# Mutations at the interface of a nanobody and a Rubrivivax protein

The target is a C-type lysozyme inhibitor domain-containing protein from Rubrivivax, possibly a single domain of it. The site consists mostly of strands, with a nonpolar patch among charged side chains and an aspartate in an adjoining loop.

Target sequence: MKRLVFFAPVAATACAAPTVDEIHALFACDDGRTLDVVFVPERELARLAWDGDTLELPQQRTGSGYAYSNGRVGLRGKGTELQLEIGRRVPVDCREVRRKPLAER

Starting nanobody, 117 residues: EVQLVESGGGLVQTGGSLRLSCTASGSISSFLFMGWYRQVPGTQYELVAGIFSNGEILYEDSVKGRFTISRDNAKNTLYLQMNSLKPEDTGMYYCAGLRKNSTEPSWGQGTQVTVSS

The two are predicted to dock like this:
């Protein structure tokens, strides 16, 4: 049985390796929504498309995986799994369907 | 649990067309997302085209305008119409579907697409 790994490689090149400034990831969530997220590691933030706008979510400390939050909306993830946290609502489970570094080789 | 079976691959010349089909053993109307992925030789899998449960459609930039994804819920089938094929479209094409509360997508076994010069 074949398993697809959604692990997009960080751009690796020889001399002036192109920086992977942003990682674009799309998720399908259990409540039927889609999440359009851009991770920006150099700035320790994630941008989330939200109701026609963009939320900036600062990185939070975590033991494993990643966490981003502005205090009201949060993303907590590990591997291809992500939980969307909105206020005190029950977190929504989401799965990555696409990951693309924005710097192409 | 749900089985996905691809068909429609083959050898075609540059500029040609192919239509891929992915038939599910169960209802596809409950998938949160279904998509076509391809493995470009020597690289990881990339999403070629996908369709979300809300009807939103996604295409990889390199195939926009040439490929069309669609589905027929009554036939439990996902399609990929591939036009104006180029040698760089050569690869193994996989159908995948993500159901609610699944930790991993369901995958087909793949169908080979070869585009000759």
């Amino acid at each position: 049985m074949k398993r697809l790994v959604f692990f997009a490689p960080v751009a690796a090149t020889a001399c002036a390796a192109p920086t992977v400034d942003e990682i674009h990831a799309l998720f399908a969530c259990d409540d039927g929504r889609t999440l359009d997220v851009v991770f920006v590691p150099e700035r320790e933030l994630a941008r989330l498309a939200w109701d026609g706008d963009t939320l900036e979510l600062p990185q939070q400390r975590t033991g494993s995986g990643y966490a981003y939050s502005n205090g009201r909306v949060g993303l907590r993830g590990k591997g291809t799994e992500l939980q969307l946290e909105i206020g005190r609502r029950v977190p929504v489970d989401c799965r990555e369907v696409r990951r693309k570094p924005l710097a192409e080789r | 649990e749900v089985q996905l079976v691809e068909s429609g691959g083959g050898l075609v010349q540059t500029g040609g067309s192919l239509r891929l089909s992915c038939t599910a053993s169960g209802s596809i109307s409950s998938f949160l997302f279904m998509g076509w992925y391809r493995q470009v030789p020597g690289t990881q899998y990339e999403l070629v085209a996908g369709i979300f449960s809300n009807g939103e459609i996604l295409y990889e930039d390199s195939v926009k305008g040439r490929f069309t994804i669609s589905r027929d819920n009554a036939k439990n089938t996902l399609y990929l119409q591939m036009n104006s094929l180029k040698p760089e479209d050569t690869g193994m094409y996989y159908c995948a579907g993500l159901r609610k509360n699944s930790t991993e997508p369901s995958w087909g076994q793949g169908t080979q697409v070869t585009v000759s010069s």

Every structure and binding outcome described here comes from computation rather than experiment. Numbering is sequential along each chain, not by an antibody scheme.

In the starting binder, F33 of CDR1 rests on target V97, while F52 and L58 of CDR2 cover target L26, A28, T34 and V97. Binder L32 lies against target C29 and D30, and CDR3 meets target D30 and R95. The framework adds packing, hydrogen bonds and salt bridges. Each variant is built from and compared with the template, the best design so far.

## 1. E56→S and S102→P

This variant's predicted grip on the target is tighter than before. In CDR2, E56 only grazes target T34, and serine makes no lasting contact. In CDR3, proline gives up the backbone hydrogen bond from S102 to target R95, and binder L32 and N101 lose contacts with target D30. These losses do not explain the gain, and neither mutation can be credited alone. Both enter the template.

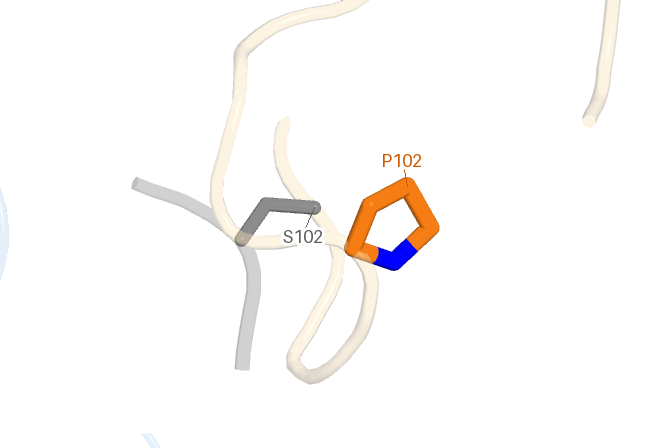
Close-up of S102→P, with the old side chain gray and the new one orange; target residues, blue in other close-ups, are too distant to appear. Each close-up shows one of several predicted models, with close polar atoms joined by dashes; the text follows the consensus of the predictions, so the two can differ.

## 2. F33→H and K100→Y

Introducing F33→H and K100→Y is predicted to lower binding sharply. In the template, F33 packs against target V97, and binder K100 in CDR3 lies against target D30 and hydrogen-bonds to its backbone. The variant cannot be placed reliably. A more polar ring beside valine or the loss of positive charge beside aspartate could be responsible. The template is kept.

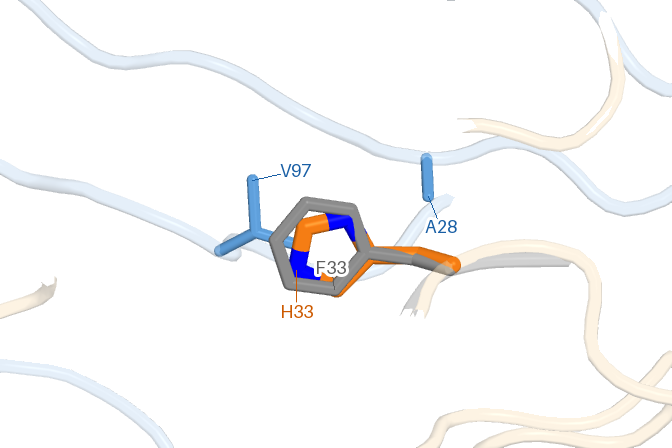
F33→H laid onto the template's pose, with target A28 and V97.

## 3. P102→A

Variant P102→A shows a computed loss in affinity. The CDR3 proline has no stable target contact, whereas alanine brushes target R95 in a shifted pose. Proline restricts the backbone, so its value may lie in shaping the loop. It stays in the template.

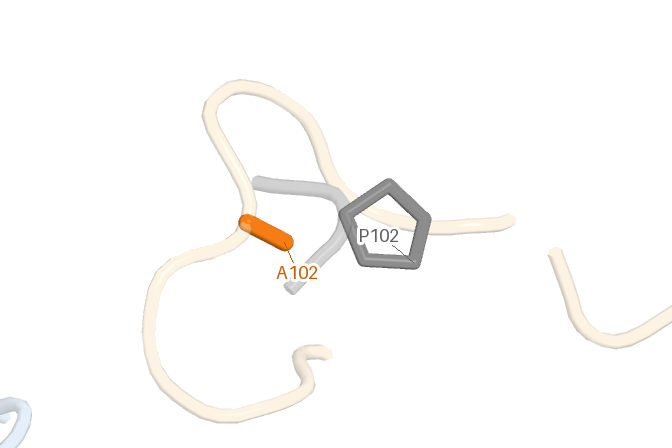
P102→A, with no target residue near enough to draw.

## 4. S56→I

With S56→I, the target is expected to be held more tightly. Serine at this CDR2 position makes no lasting contact, but isoleucine packs against target T34. Binder N54 also gains a hydrogen bond to that threonine, and binder L32 regains its contact with target D30. The larger nonpolar side chain plausibly suits the threonine's methyl group. I56 is carried forward.

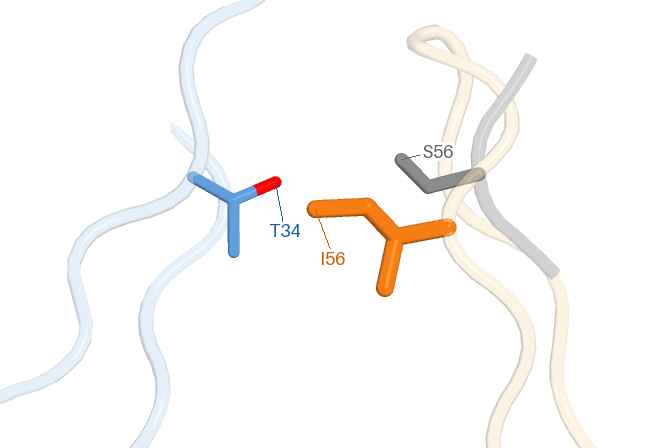
S56→I beside target T34.

## 5. F33→P and Y59→A

Modeling suggests that, upon F33→P and Y59→A, the binder loses much of its affinity. The mutations remove the ring that covers target V97 and a CDR2 tyrosine that only skims target R99, and no dependable pose emerges. Proline may also distort CDR1, although the two effects cannot be separated. Neither mutation is kept.

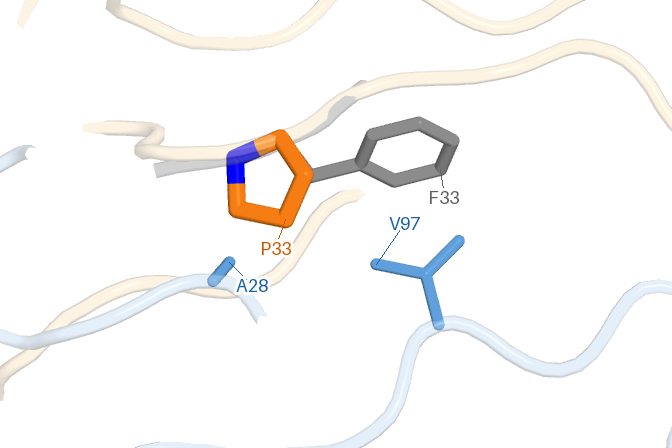
F33→P laid onto the template's pose, with target A28 and V97.

## 6. N101→G

The predicted effect of N101→G is a much looser hold on the target. This CDR3 asparagine has no persistent contact, while glycine forms backbone hydrogen bonds to target D30 and R95. Binder T103 and P105 gain contacts too. In the framework, however, Y45 leaves target A103, L47 loses a backbone hydrogen bond with target R99, and Y37 switches its bond from target R98 to V97. Added loop flexibility may outweigh the new bonds. The template retains N101.

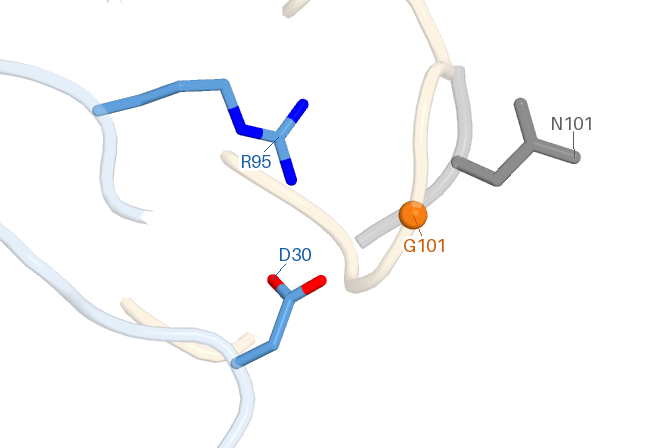
N101→G with target D30 and R95.

## 7. Y59→W and K100→D

This variant's modeled grip is far looser than the template's. Beforehand, binder Y59 scarcely reaches target R99, and binder K100 packs and hydrogen-bonds at target D30; afterwards, the binder's placement is uncertain. Repulsion between the new aspartate and target D30 is plausible, but the bulkier tryptophan may also contribute. The template is unchanged.

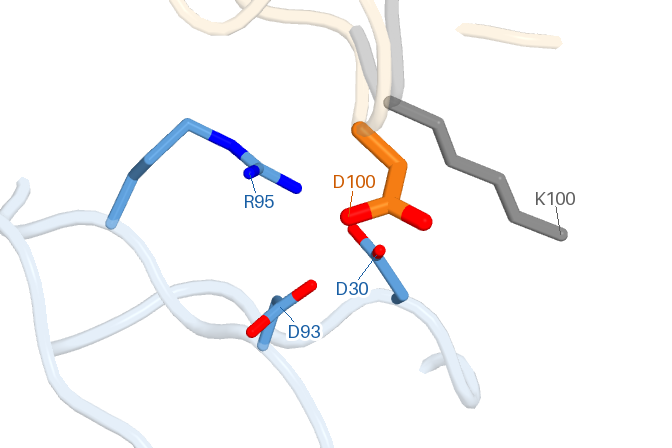
K100→D laid onto the template's pose, with target D30, D93 and R95.

## 8. S53→I

Introducing S53→I is predicted to raise binding. Serine at this CDR2 position makes only glancing contact with target G32, whereas isoleucine packs against it. Glycine has no side chain, which probably leaves room for a larger group to settle on its backbone. The gain comes despite the loss of packing between binder Y45 and target A103. I53 joins the template.

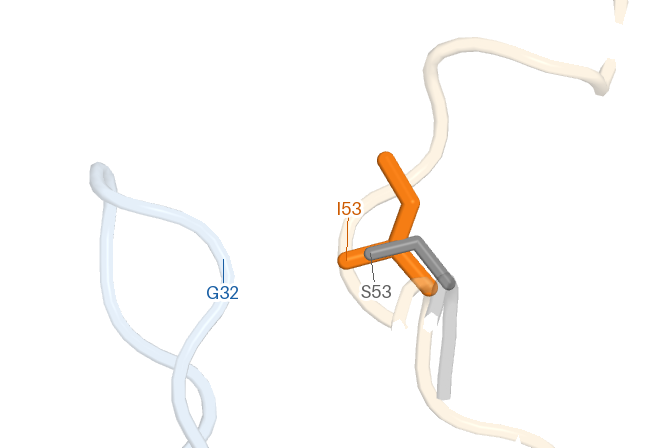
S53→I beside target G32, with the previous binder laid onto the new pose.

## 9. F33→K and T103→A

The variant with F33→K and T103→A shows a large computed loss in affinity. In the template, F33 covers target V97, and T103 in CDR3 both packs against target R95 and forms a backbone hydrogen bond to it. The variant has no reliable pose. Lysine would bring charge to a nonpolar contact and alanine would offer less packing surface, so either could matter. Both are discarded.

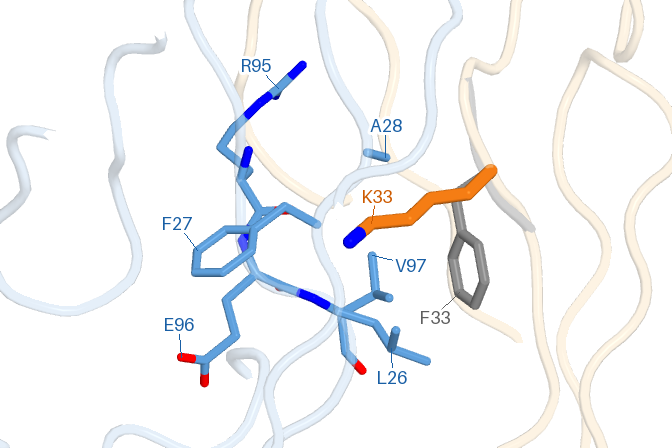
F33→K laid onto the template's pose, with target residues including A28, R95 and V97.

## 10. N101→G

With N101→G, now made on the template containing I53, the target is expected to be held more weakly. Glycine again gains a backbone hydrogen bond to target R95 where asparagine has no stable contact, so the contacts do not explain the loss. Both results at this position fit the idea that glycine makes CDR3 too flexible. N101 stays.

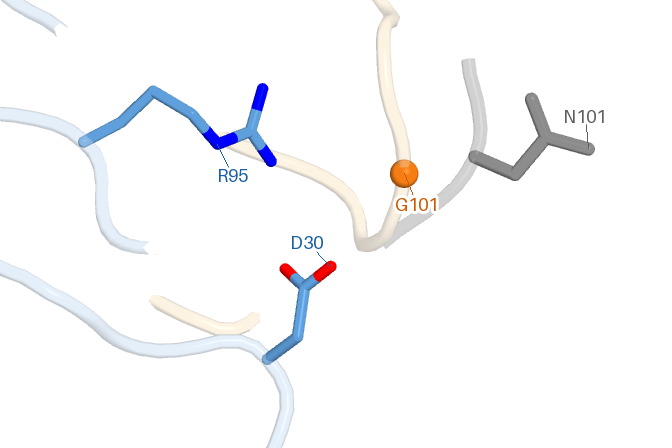
N101→G near target D30 and R95.

## 11. L32→I and R99→K

Modeling suggests that the binder loses affinity upon L32→I and R99→K. In CDR1, leucine packs against target C29 and D30, while isoleucine moves to target A28 and C29. Binder position 99 in CDR3 keeps its backbone hydrogen bond to target R95, and binder N54 gains a bond to the backbone of target G32. The lost D30 contact may matter, but this pair does not isolate it. The template stands.

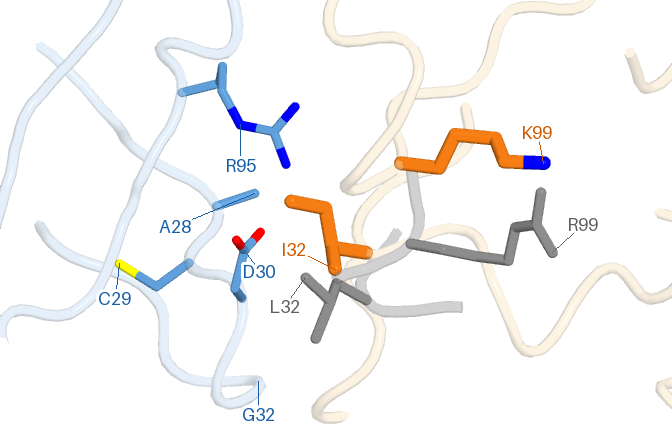
L32→I and R99→K with target A28, C29, D30, G32 and R95.

## 12. F52→N and T103→E

The computed effect of F52→N with T103→E is a far looser hold. The CDR2 phenylalanine spans target A28, T34 and V97; asparagine replaces that packing with hydrogen bonds to target T34 and the G32 backbone. Binder E103 keeps the backbone bond to target R95 but brings negative charge near target E81 and D93. The pose shifts, adding some contacts elsewhere and breaking the bond from binder N54 to target T34. Lost nonpolar packing and charge repulsion are both plausible causes, and neither mutation is kept.

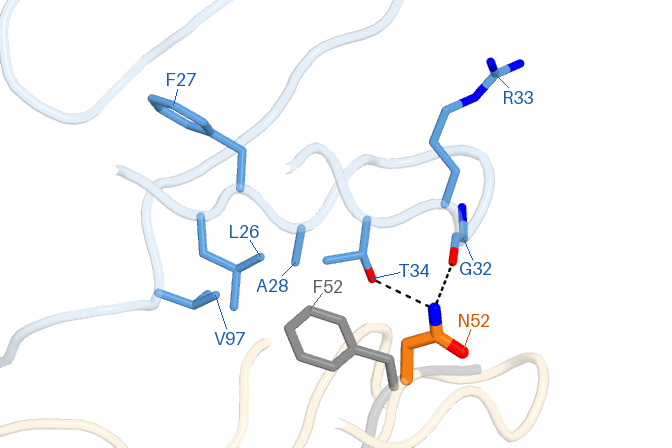
F52→N with target residues including A28, G32, T34 and V97.

## 13. R99→E

The R99→E variant's predicted grip is about as tight as before. Although the pose shifts, glutamate preserves the backbone hydrogen bond to target R95. A contact made through the main chain probably explains why reversing the charge matters so little. The template keeps R99.

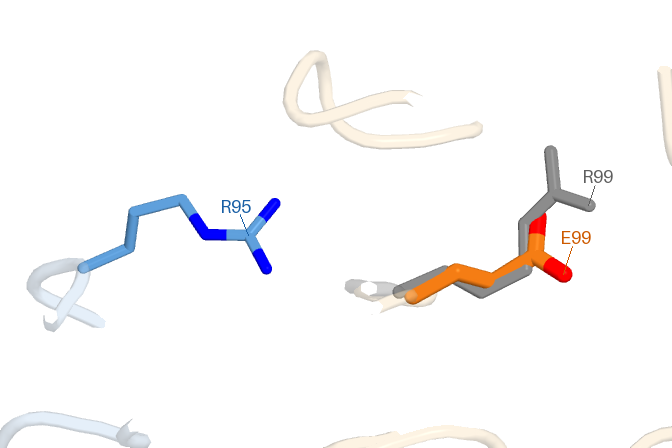
R99→E beside target R95.

## 14. L32→I

Introducing L32→I alone is predicted to lower binding greatly. The pose shifts, and isoleucine packs only against target A28, giving up leucine's contacts with target C29 and D30. Both variants containing I32 lose that residue's D30 contact, which suggests that branching nearer the backbone fits this spot poorly. L32 is retained.

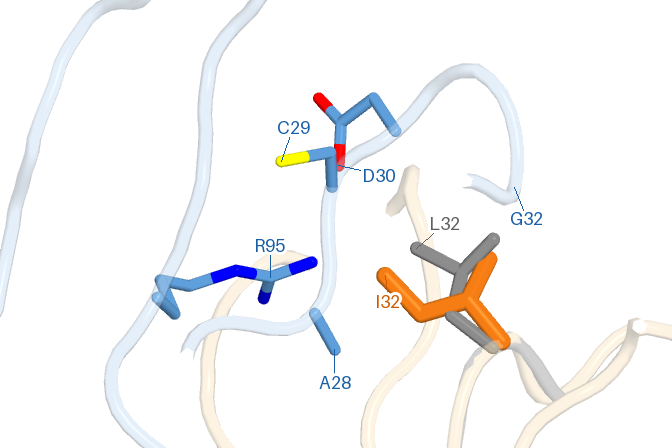
L32→I with target A28, C29, D30, G32 and R95.

## 15. F33→L and R99→S

The variant with F33→L and R99→S shows a large modeled loss in affinity. Leucine still packs against target V97, serine keeps the backbone bond to target R95, and binder L58 gains a contact with target R99. The contacts therefore do not account for the result, and neither mutation is tested alone. The template is unchanged.

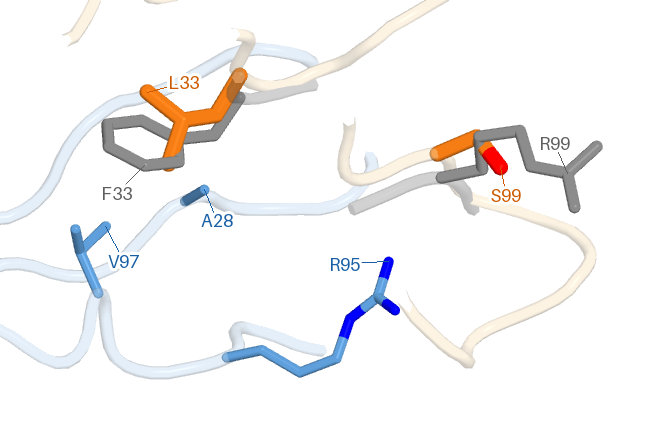
F33→L and R99→S with target A28, R95 and V97.

## 16. F33→M

Should F33→M be adopted, the target is expected to be held more weakly. Methionine touches target V97 as phenylalanine does, so a nonpolar contact alone appears insufficient. The flat, rigid ring may fill the space or support CDR1 better than a flexible chain. F33 stays.

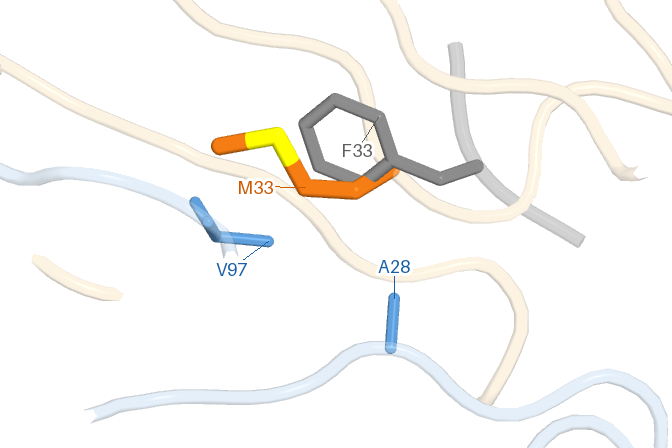
F33→M with target A28 and V97.

## 17. K100→R

Modeling suggests that, upon K100→R, the binder roughly retains its affinity. Lysine in this template packs against target D30; arginine does the same and adds a hydrogen bond to its backbone, with no clear benefit. Either long, positive side chain seems to suit the aspartate. The template keeps lysine.

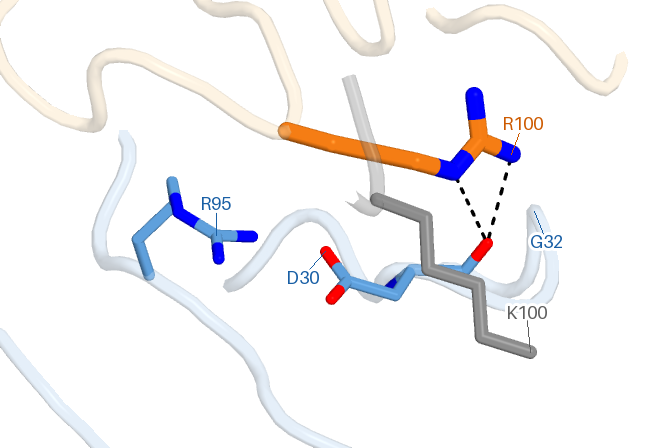
K100→R with target D30, G32 and R95.

## 18. E104→P

The predicted hold after E104→P is neither clearly tighter nor looser. Glutamate and proline at this CDR3 position both just brush target R95. The pose shifts, and binder N101 gains a backbone hydrogen bond to target D30 and packing against target D93, without evident advantage. The mutation is not carried forward.

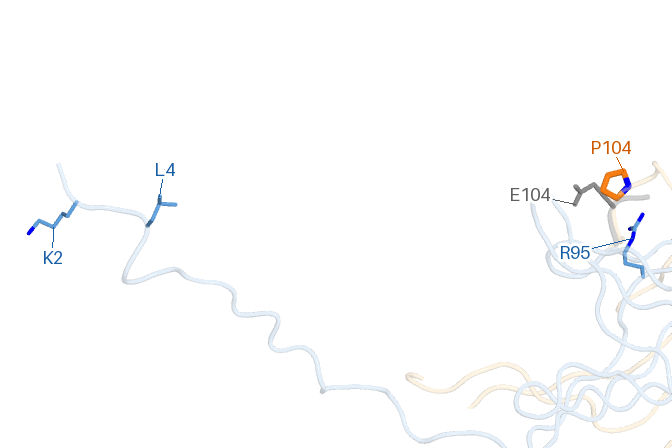
E104→P with target K2, L4 and R95.

## Final design and target preferences

The best design is variant 8, which differs from the start by S53→I, E56→I and S102→P. Its predicted binding is far better than that of the starting nanobody, and its interface is modeled with confidence.

Final sequence: EVQLVESGGGLVQTGGSLRLSCTASGSISSFLFMGWYRQVPGTQYELVAGIFINGIILYEDSVKGRFTISRDNAKNTLYLQMNSLKPEDTGMYYCAGLRKNPTEPSWGQGTQVTVSS

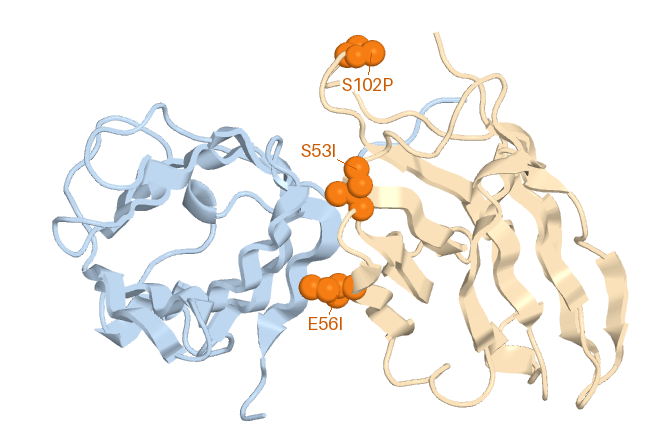
The final complex, with the target pale blue, the binder pale orange and the side chains that differ from the start as orange spheres.

The predictions favor nonpolar packing from CDR1 and CDR2 across the target's strands. This means leucine at binder position 32 against target C29 and D30, phenylalanine at 33 on target V97, and isoleucines at 53 and 56 against target G32 and T34. Binder F52, spanning target A28, T34 and V97, probably belongs to this group, though it is changed only in a pair. Binder N54 and L58 and framework residues Y37, L47 and D61 also make contacts but remain untested.

In CDR3, the predictions are consistent with lysine or arginine at position 100 beside target D30, and they favor proline over alanine at 102. Binder L98 and T103 pack against target R95, which also receives backbone hydrogen bonds from binder positions 99 and 103. Position 99 tolerates glutamate, and 104 tolerates proline.

The predictions disfavor isoleucine at binder position 32, methionine at 33 and glycine at 101, even when that glycine adds hydrogen bonds. On the weaker evidence of paired mutations, they also argue against the other replacements tried for F33, a small polar residue at 52, and acidic side chains at 100 or 103, near the target's own negative charges.